User: The target is phosphonopyruvate decarboxylase from Rathayibacter toxicus.

Target sequence: MLDPRDAITDLVSRFPESIFVSTCGFITRDLLAVADRPKNFYLVGSMGMALPVAVGIAMTRPHDHLVVLDGDGSFAMNLGASALMGNHRLRITHAVLDNGRHESTGGQQTVGIADFRALGYGLGYDDVREIDVLPDPHKIGASGSTLVRYLCGTRSAGAGPRLELAPEQLAARFRAAISTEAAA

Starting minibinder: GDFLFEELAKNPDAKEIKEKNVEYRKKAKKVLERGARGEDTEKEIQALAKDKEVEEAADRFARHVKKYFSQ

Here is the predicted structure of the unmutated complex.
């Protein structure tokens, strides 16, 4: 099983120029510890909204690629913006850091890759991937949308530093970074 | 004013998405448990992907976010 920080490191390595949007909680703290960058949008207190926010940003930025970090398990995907993937051609890598085996012993369910692919393609993603060991030699394309599941353990509970910037400072830093990077 | 997270939190379409996701997660959990037991869940998985009311709310919310980040 992967450490969530190793999964995030893999994504940053694959997409060093991309905009990252991270769900609140431990995922945001892990991204902060791995690679704090001006083009990171850290959600604070808005559970389940990372992908909808990324879709809205992507709709005006056809030349940018976005990475969404989501941590709520394999089939707990947010129906919101995921339901839009079939209606828009967006350059989004939606990464689910999935701890499909829960703290309880025995009997825990993991959605099989066939069922996970069926859901992802049904929601309109161009590609659906699963990664359970790193390094992974297969490229993740950035010309369309990809749903990728990283099979993660639950060992990162003592995770990284707390986010110290206020929400308006985070928003201001992010807006400045994407305005500078946009070809106007 | 200029607090992105407050504007997003107040958005009624965001509230509808969150409420629908509570029900979605309950349904998805049951389907996951059946699939883990080896049952054929393809139809239920396809049904989980199709919710036009959530899709319409998500579209309105995404357009709100789009406007916020547009000049």
């Amino acid at each position: 099983m992967l450490d969530p920080r190793d999964a995030i490191t893999d994504l940053v390595s694959r997409f060093p120029e991309s905009i990252f949007v991270s769900t609140c909680g431990f995922i945001t703290r892990d991204l902060l510890a791995v690679a704090d960058r001006p083009k990171n949008f850290y959600l604070v207190g808005s559970m389940g909204m990372a992908l909808p926010v990324a879709v809205g940003i992507a709709m005006t930025r056809p030349h940018d690629h976005l990475v969404v970090l989501d941590g709520d398990g394999s089939f707990a995907m947010n129906l919101g913006a995921s339901a839009l993937m079939g209606n828009h051609r967006l350059r989004i890598t939606h990464a689910v850091l999935d701890n499909g085996r829960h703290e309880s012993t025995g009997g825990q369910q993991t959605v099989g890759i066939a069922d996970f692919r069926a859901l992802g393609y049904g929601l309109g993603y161009d590609d659906v991937r699963e990664i359970d060991v790193l390094p992974d030699p297969h490229k993740i394309g950035a010309s369309g949308s990809t749903l990728v599941r990283y099979l993660c353990g639950t060992r990162s509970a003592g995770a990284g530093p707390r986010l110290e910037l206020a929400p308006e400072q985070l928003a201001a830093r992010f807006r400045a970074a994407i305005s500078t990077e946009a070809a106007a | 004013g200029d607090f992105l997270f407050e504007e997003l939190a107040k958005n009624p379409d965001a509230k509808e998405i969150k409420e629908k996701n509570v029900e979605y997660r309950k349904k998805a959990k049951k389907v996951l448990e059946r699939g883990a037991r080896g049952e054929d869940t393809e139809k239920e998985i396809q049904a989980l992907a199709k919710d036009k009311e959530v899709e319409e709310a998500a579209d309105r919310f995404a357009r709100h976010v789009k406007k916020y980040f547009s000049q």

Reply: All structures and outcomes here are model predictions rather than experimental findings.

User: Round one is L48E+A62M+F69M. What happens?

Reply: Binder Leu48 grazes target Leu79, Ala62 meets target Val55, and Phe69 lies against target Ile57, Phe174, Arg175 and Ile178. The variant badly underperforms the start in silico. The model cannot place it reliably, so any cause is conjecture: perhaps crowding at 62, the lost ring at 69, or charge near a leucine.

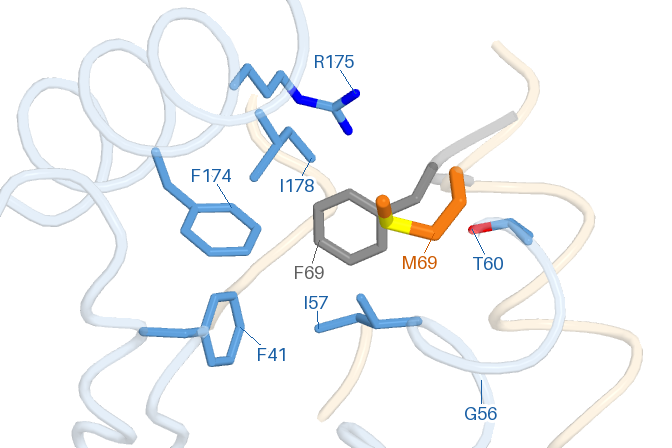
F69M near target Ile57, Phe174 and Ile178, with the old side chain gray, the new one orange and target residues blue. Only one of the repeated predictions is pictured each time, with dashes for its possible hydrogen bonds; a bond that most other predictions lack is treated as absent in the text.

User: What about N21Q+E55L+D59E?

Reply: Binder Asn21, in helix 2, hydrogen-bonds to target Asn78. In helix 4, Glu55 touches target Ala83 and bonds to Asn87, while Asp59 meets target Leu84. Predicted affinity rises sharply, making this the incumbent. Gln21 keeps its bond and adds one to the target's Gly48 backbone, Leu55 covers Ala83 and Leu84, and Glu59 bonds to target His88. Longer polar reach and better nonpolar cover may both contribute.

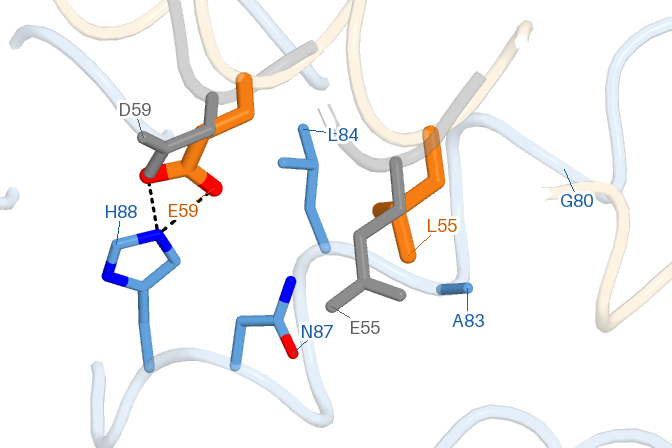
E55L+D59E beside target Ala83, Leu84, Asn87 and His88.

User: How does E59L+V65A+F69Y fare?

Reply: Binder Glu59 holds that His88 bond, Val65 rests on target Val53 and Gly56, and Phe69 sits among target Phe41, Ile57, Phe174 and Ile178. This design is far less likely to bind, by the model. No dependable complex emerges, though losing a hydrogen bond, shrinking a contact and burying a hydroxyl could each hurt.

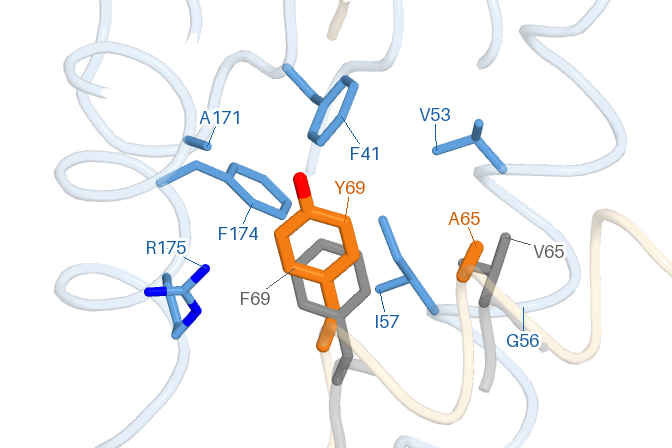
F69Y+V65A with target Val53, Gly56, Ile57 and Phe174.

User: And I17F+L32F+A49M?

Reply: In binder helix 2, Ile17 touches target Met49, and Leu32 meets target Ala76 and Ile113. Ala49, in helix 3, contacts target Leu123. The result is a better predicted binder and becomes the incumbent. Phe17 spreads over target Met49, Pro52 and Ala81, and Phe32 over target Ala76 and Met77. The binder's own Met49 reaches target Leu79, Leu119, Gly122 and Leu123. Larger side chains plausibly cover more hydrophobic surface, but no single swap can be credited.

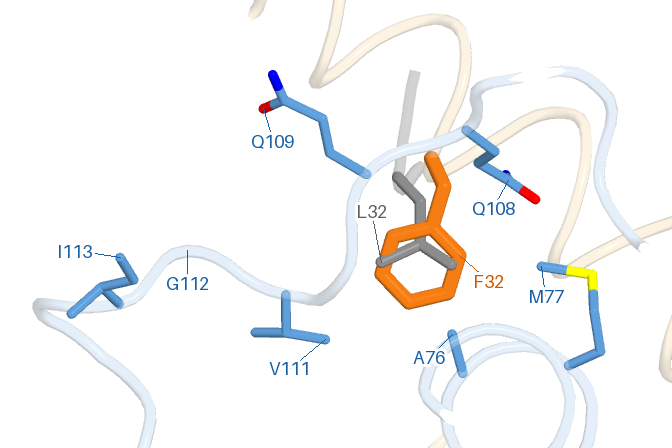
L32F near target Ala76, Met77 and Ile113.

User: What does L8I+E16D+E56N do?

Reply: Binder Leu8 brushes target Phe41, while Glu16 and Glu56 have no lasting target partner. Predicted affinity is essentially unchanged, and the incumbent stays. None of the replacements holds a contact, which suggests these positions are peripheral.

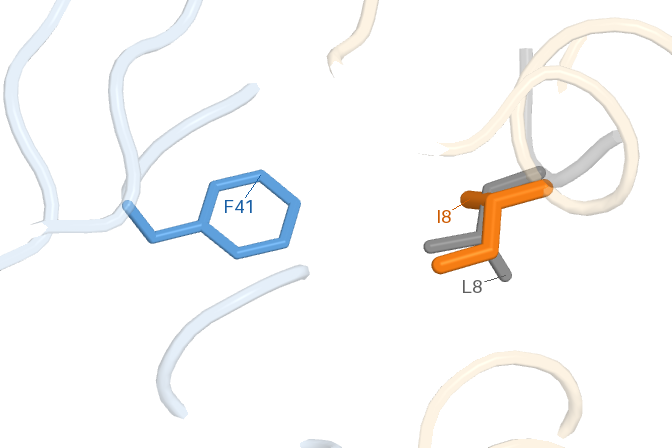
L8I beside target Phe41.

User: Next is F3Q+L4F+A62F.

Reply: Binder Phe3 skims target Val44 and Pro167, Leu4 contacts target Phe41, Leu170 and Ala171, and Ala62 faces target Pro52 and Val55. Predicted affinity falls steeply. Gln3 is disengaged, Phe4 meets target Phe41 and Val53, and Phe62 adds target Ala81, Leu84 and His88. However, the binder shifts, and its Phe5 leaves target Ala171, Phe174 and Arg175. The added bulk may pry it out of position.

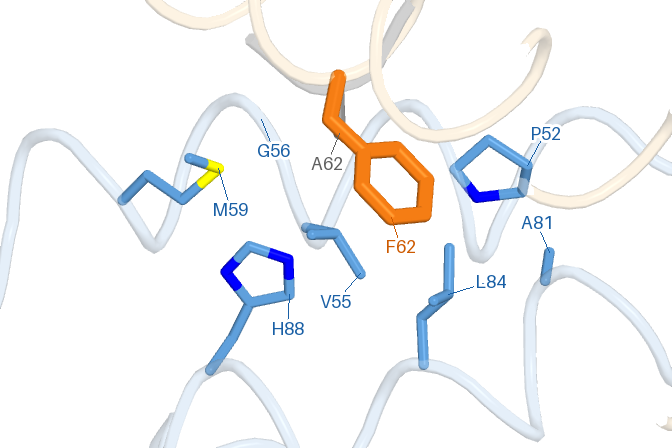
A62F among target Pro52, Val55, Leu84 and His88.

User: How about F3Y+F17N+A28L?

Reply: Binder Phe3 is marginal, Phe17 covers target Met49, Pro52 and Ala81, and Ala28 touches target Met77. This is a much poorer predicted binder. It sits differently, with Tyr3, Asn17 and Leu28 only grazing target Glu168, Pro52 and Leu79, respectively. A small amide probably suits the hydrophobic patch at 17 poorly, and leucine may crowd 28.

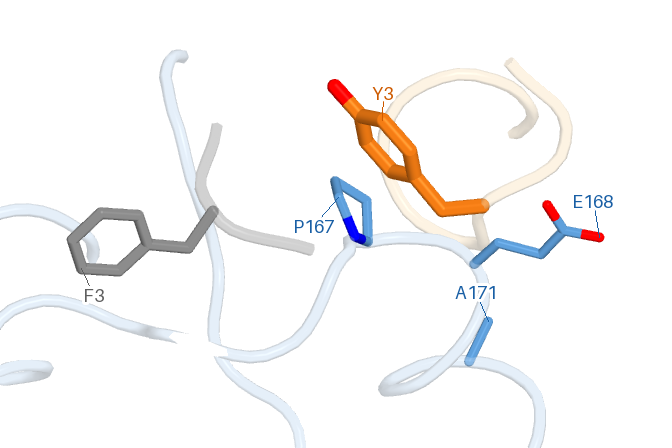
F3Y near target Pro167, Glu168 and Ala171, with the old binder overlaid on the new pose.

User: What comes of A28F+L55I+R63K?

Reply: Binder Ala28 meets target Met77, Leu55 covers target Ala83 and Leu84, and Arg63 skirts target Met59 and His88. In silico, the variant underperforms by a wide margin. Phe28 contacts target Ala76 and Leu79 instead, Ile55 trades Leu84 for Gly80, and Lys63 stays marginal. Binder Phe5 also loses target Phe41 and Ala171, so bulk at 28 or altered branching at 55 may disturb distant packing.

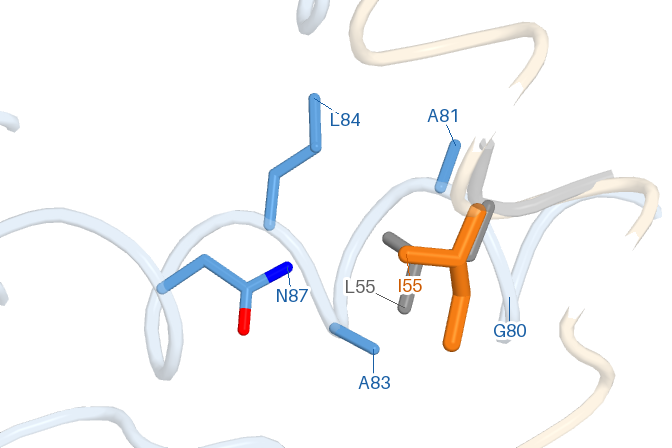
L55I with target Gly80, Ala83 and Leu84.

User: And a round with F3T+Q21N+Y24H?

Reply: Binder Phe3 lies at the edge. Gln21 bonds to target Asn78 and the backbone of Met47 and Gly48, while Tyr24 lines target Met77 through Gly80 and bonds to the Gly80 backbone. Predicted affinity holds level, so the incumbent remains. Thr3 touches target Pro167, Asn21 keeps the Asn78 bond, and His24 keeps the Gly80 bond. Those surviving bonds may explain why smaller residues suffice.

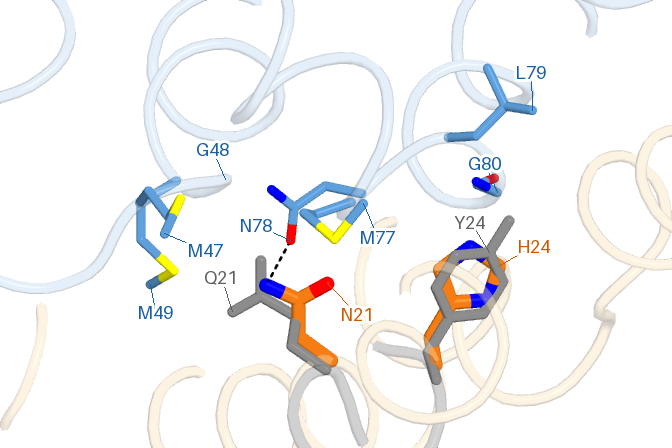
Y24H+Q21N near target Gly48, Asn78 and Gly80.

User: What about Y24F+F32L+E59M?

Reply: Binder Tyr24 and Glu59 bond to target Gly80 and His88, and Phe32 covers target Ala76 and Met77. The model finds this design less likely to bind. Phe24 and Met59 still touch the target but lose both bonds, Leu32 makes only faint contact, and binder Arg25 loses its bond to target Asn78. The missing hydrogen bonds are a plausible cause.

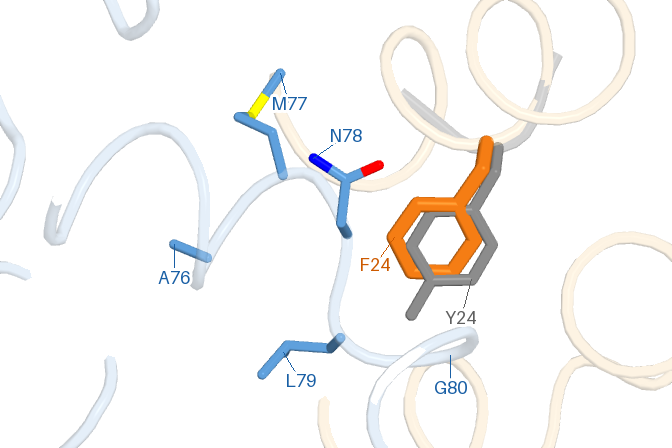
Y24F against target Met77, Asn78, Leu79 and Gly80.

User: How does A14T+F17L+E33W compare?

Reply: Binder Ala14 brushes target Met49, Phe17 covers that same methionine, and Glu33 has no stable contact. The variant performs about equally in silico and is not kept. Thr14 remains marginal, Trp33 is unengaged, and Leu17 retains target Met49 and Pro52. Position 17 apparently can manage with a nonaromatic hydrophobe.

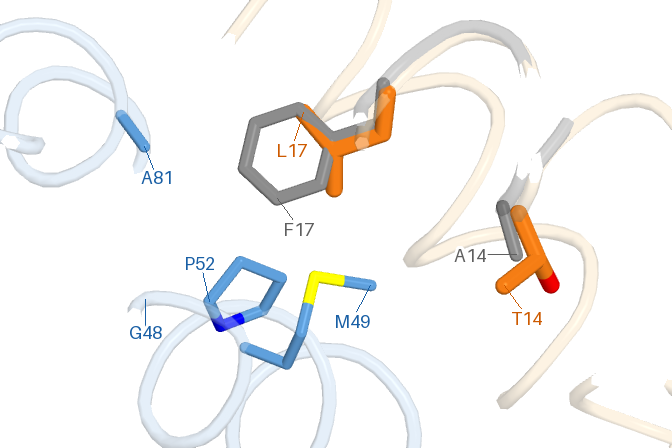
F17L+A14T beside target Met49, Pro52 and Ala81.

User: Next comes K29I+L55T+A62R.

Reply: Binder Lys29 grazes target Met77, Leu55 lies on target Ala83 and Leu84, and Ala62 faces target Pro52 and Val55. Predicted affinity falls. Ile29 disengages, Thr55 exchanges its packing for a bond to the target's Gly80 backbone, and Arg62 extends to target Met59 and Leu84. Polar and charged groups probably suit this greasy surface poorly.

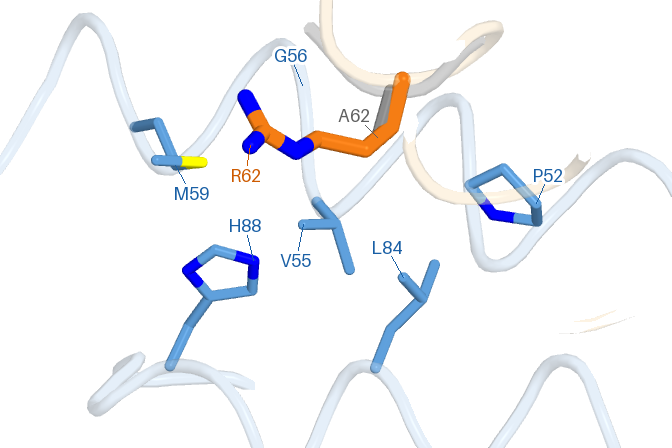
A62R among target Pro52, Val55, Met59 and Leu84.

User: What happens with F3N+A9F+Y68V?

Reply: Binder Phe3 skims target Val44 and Pro167, Ala9 in helix 1 has no regular partner, and Tyr68 in helix 4 leans on and bonds to target Arg175. This design outperforms the incumbent in silico and replaces it. Asn3 is free, Phe9 reaches target Met49, and Val68 bonds to Arg175 through its backbone. Binder Phe5 moves toward target Val44 and Pro167. The added hydrophobic contact may help, although the swaps cannot be separated.

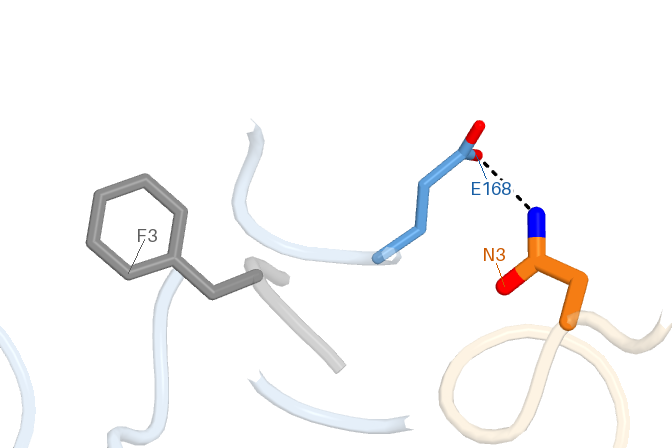
F3N near target Glu168, with the old binder overlaid on the new pose.

User: And N3T+F5Y+F32L?

Reply: Binder Asn3 is unengaged, Phe5 nestles among target Phe41, Val44, Pro167, Glu168 and Ala171, and Phe32 covers target Ala76 and Met77. Predicted affinity hardly moves, leaving the incumbent in place. Thr3 touches Glu168, Tyr5 keeps the ring's contacts and bonds to the target's Tyr42 backbone, and Leu32 meets target Ala76 and Val111. The new bond may merely repay the cost of stripping water from the hydroxyl.

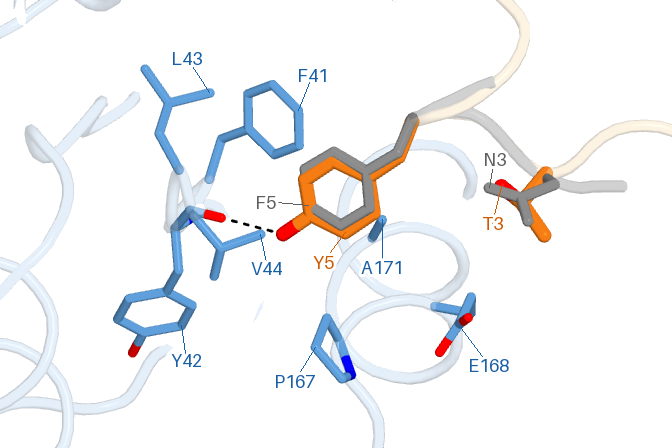
F5Y+N3T with target Phe41, Tyr42, Pro167 and Glu168.

User: What does F5D+G38H+E59N give?

Reply: Binder Phe5 occupies that same patch, loop residue Gly38 brushes target Gln108, and Glu59 contacts target Leu84 and His88. The outcome is a far poorer predicted binder. Asp5 only grazes target Val44, His38 holds no contact, and Asn59 bonds to His88 but loses Leu84. The binder shifts, and its Tyr24 leaves target Met77 and Asn78. Replacing a well-packed ring with a charge is the likeliest cause.

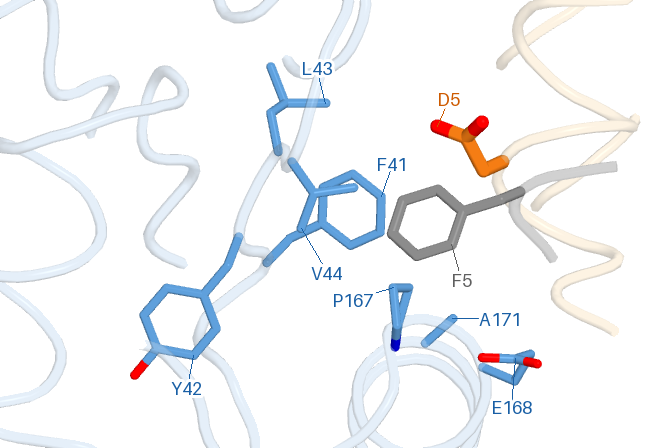
F5D near target Phe41, Val44, Pro167 and Ala171.

User: How about N3F+F32L+M49A?

Reply: Binder Asn3 is free, Phe32 meets target Ala76 and Met77, and binder Met49 touches target Leu119, Gly122 and Leu123. By the model, binding is about as likely as before, and the incumbent stands. Phe3 and Ala49 make only glancing contacts, while Leu32 finds target Ala76, Val111 and Gly112. The larger residues at 32 and 49 therefore seem dispensable here.

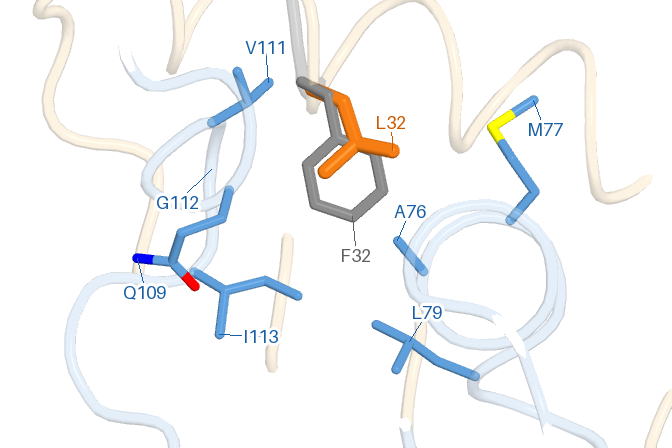
F32L beside target Ala76, Met77, Val111 and Gly112.

User: And D2K+E7M+A36V?

Reply: Binder Asp2 skims target Arg175, Glu7 forms a salt bridge with it, and Ala36 grazes target Gln108 and Gln109. The round is roughly a tie in silico, so nothing carries forward. Lys2 stays marginal, Val36 loses contact, and Met7 lies against Arg175. That packing may compensate for the salt bridge.

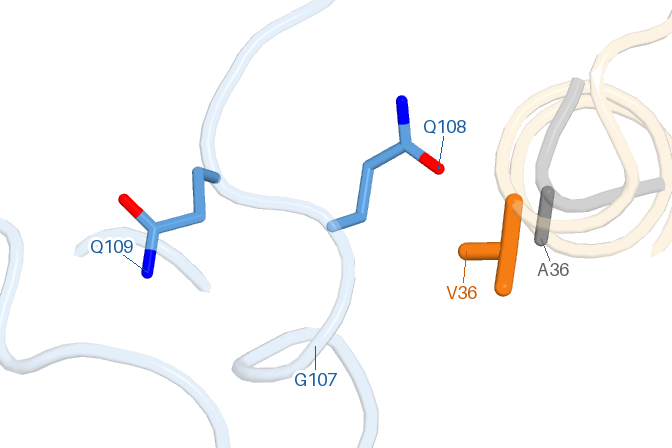
A36V near target Gly107, Gln108 and Gln109.

User: What about L4H+A36V+L48V?

Reply: Binder Leu4 contacts target Phe41, Ala171 and Arg175, Ala36 brushes target Gln108 and Gln109, and Leu48 skims target Gly80. Predicted affinity falls a long way. His4 bonds to Arg175 but gives up Phe41 and Ala171, and binder Phe5 also loses Phe41. Val36 is free and Val48 stays marginal. Since A36V is tolerated in the previous round, lost hydrophobic packing at 4 is the main suspect.

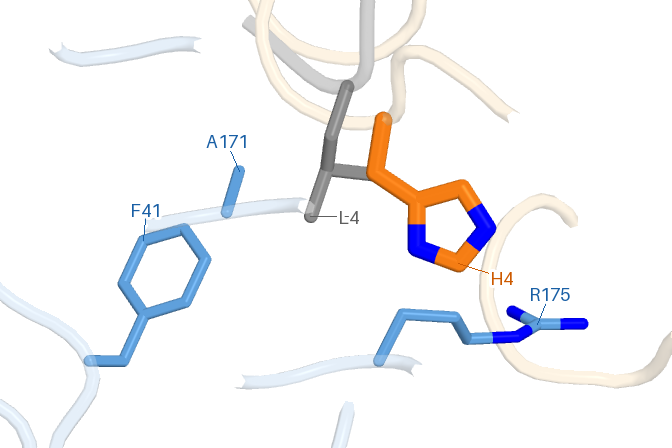
L4H with target Phe41, Ala171 and Arg175.

User: Which design is best overall?

Reply: The incumbent carrying N21Q+E55L+D59E, I17F+L32F+A49M and F3N+A9F+Y68V is a far better predicted binder than the start, with a confidently modelled interface.

Final sequence: GDNLFEELFKNPDAKEFKEKQVEYRKKAKKVFERGARGEDTEKEIQALMKDKEVLEAAERFARHVKKVFSQ

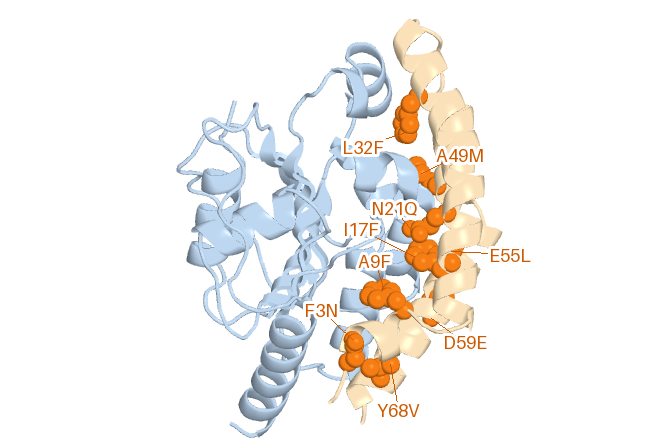
The final complex, with the target pale blue, the binder pale orange and side chains that differ from the start as orange spheres.

User: What does this target want from a binder?

Reply: The predictions favor broad hydrophobic contact supported by hydrogen bonds, though grouped swaps make each positional preference an inference. In helix 1, they favor Leu4 and phenylalanine or tyrosine at 5 against target Phe41 and Ala171. Target Met49 is best covered by Phe9 and a hydrophobe at 17. An amide at 21 should reach target Asn78, and tyrosine or histidine at 24 the target's Gly80 backbone.

In helix 4, they favor Leu55 on target Ala83 and Leu84, Glu59 bonded to target His88, Val65 on target Val53, and Phe69 against target Ile57, Phe174 and Ile178. Binder Val54, Ala58, Phe61 and Lys66 also line the interface but go unvaried.

Binder positions 3, 32 and 49 appear forgiving. The predictions argue against enlarging Ala28 or Ala62, putting strongly polar residues at 4, 5, 17 or 55, and removing the hydrogen-bonding groups at 24 and 59.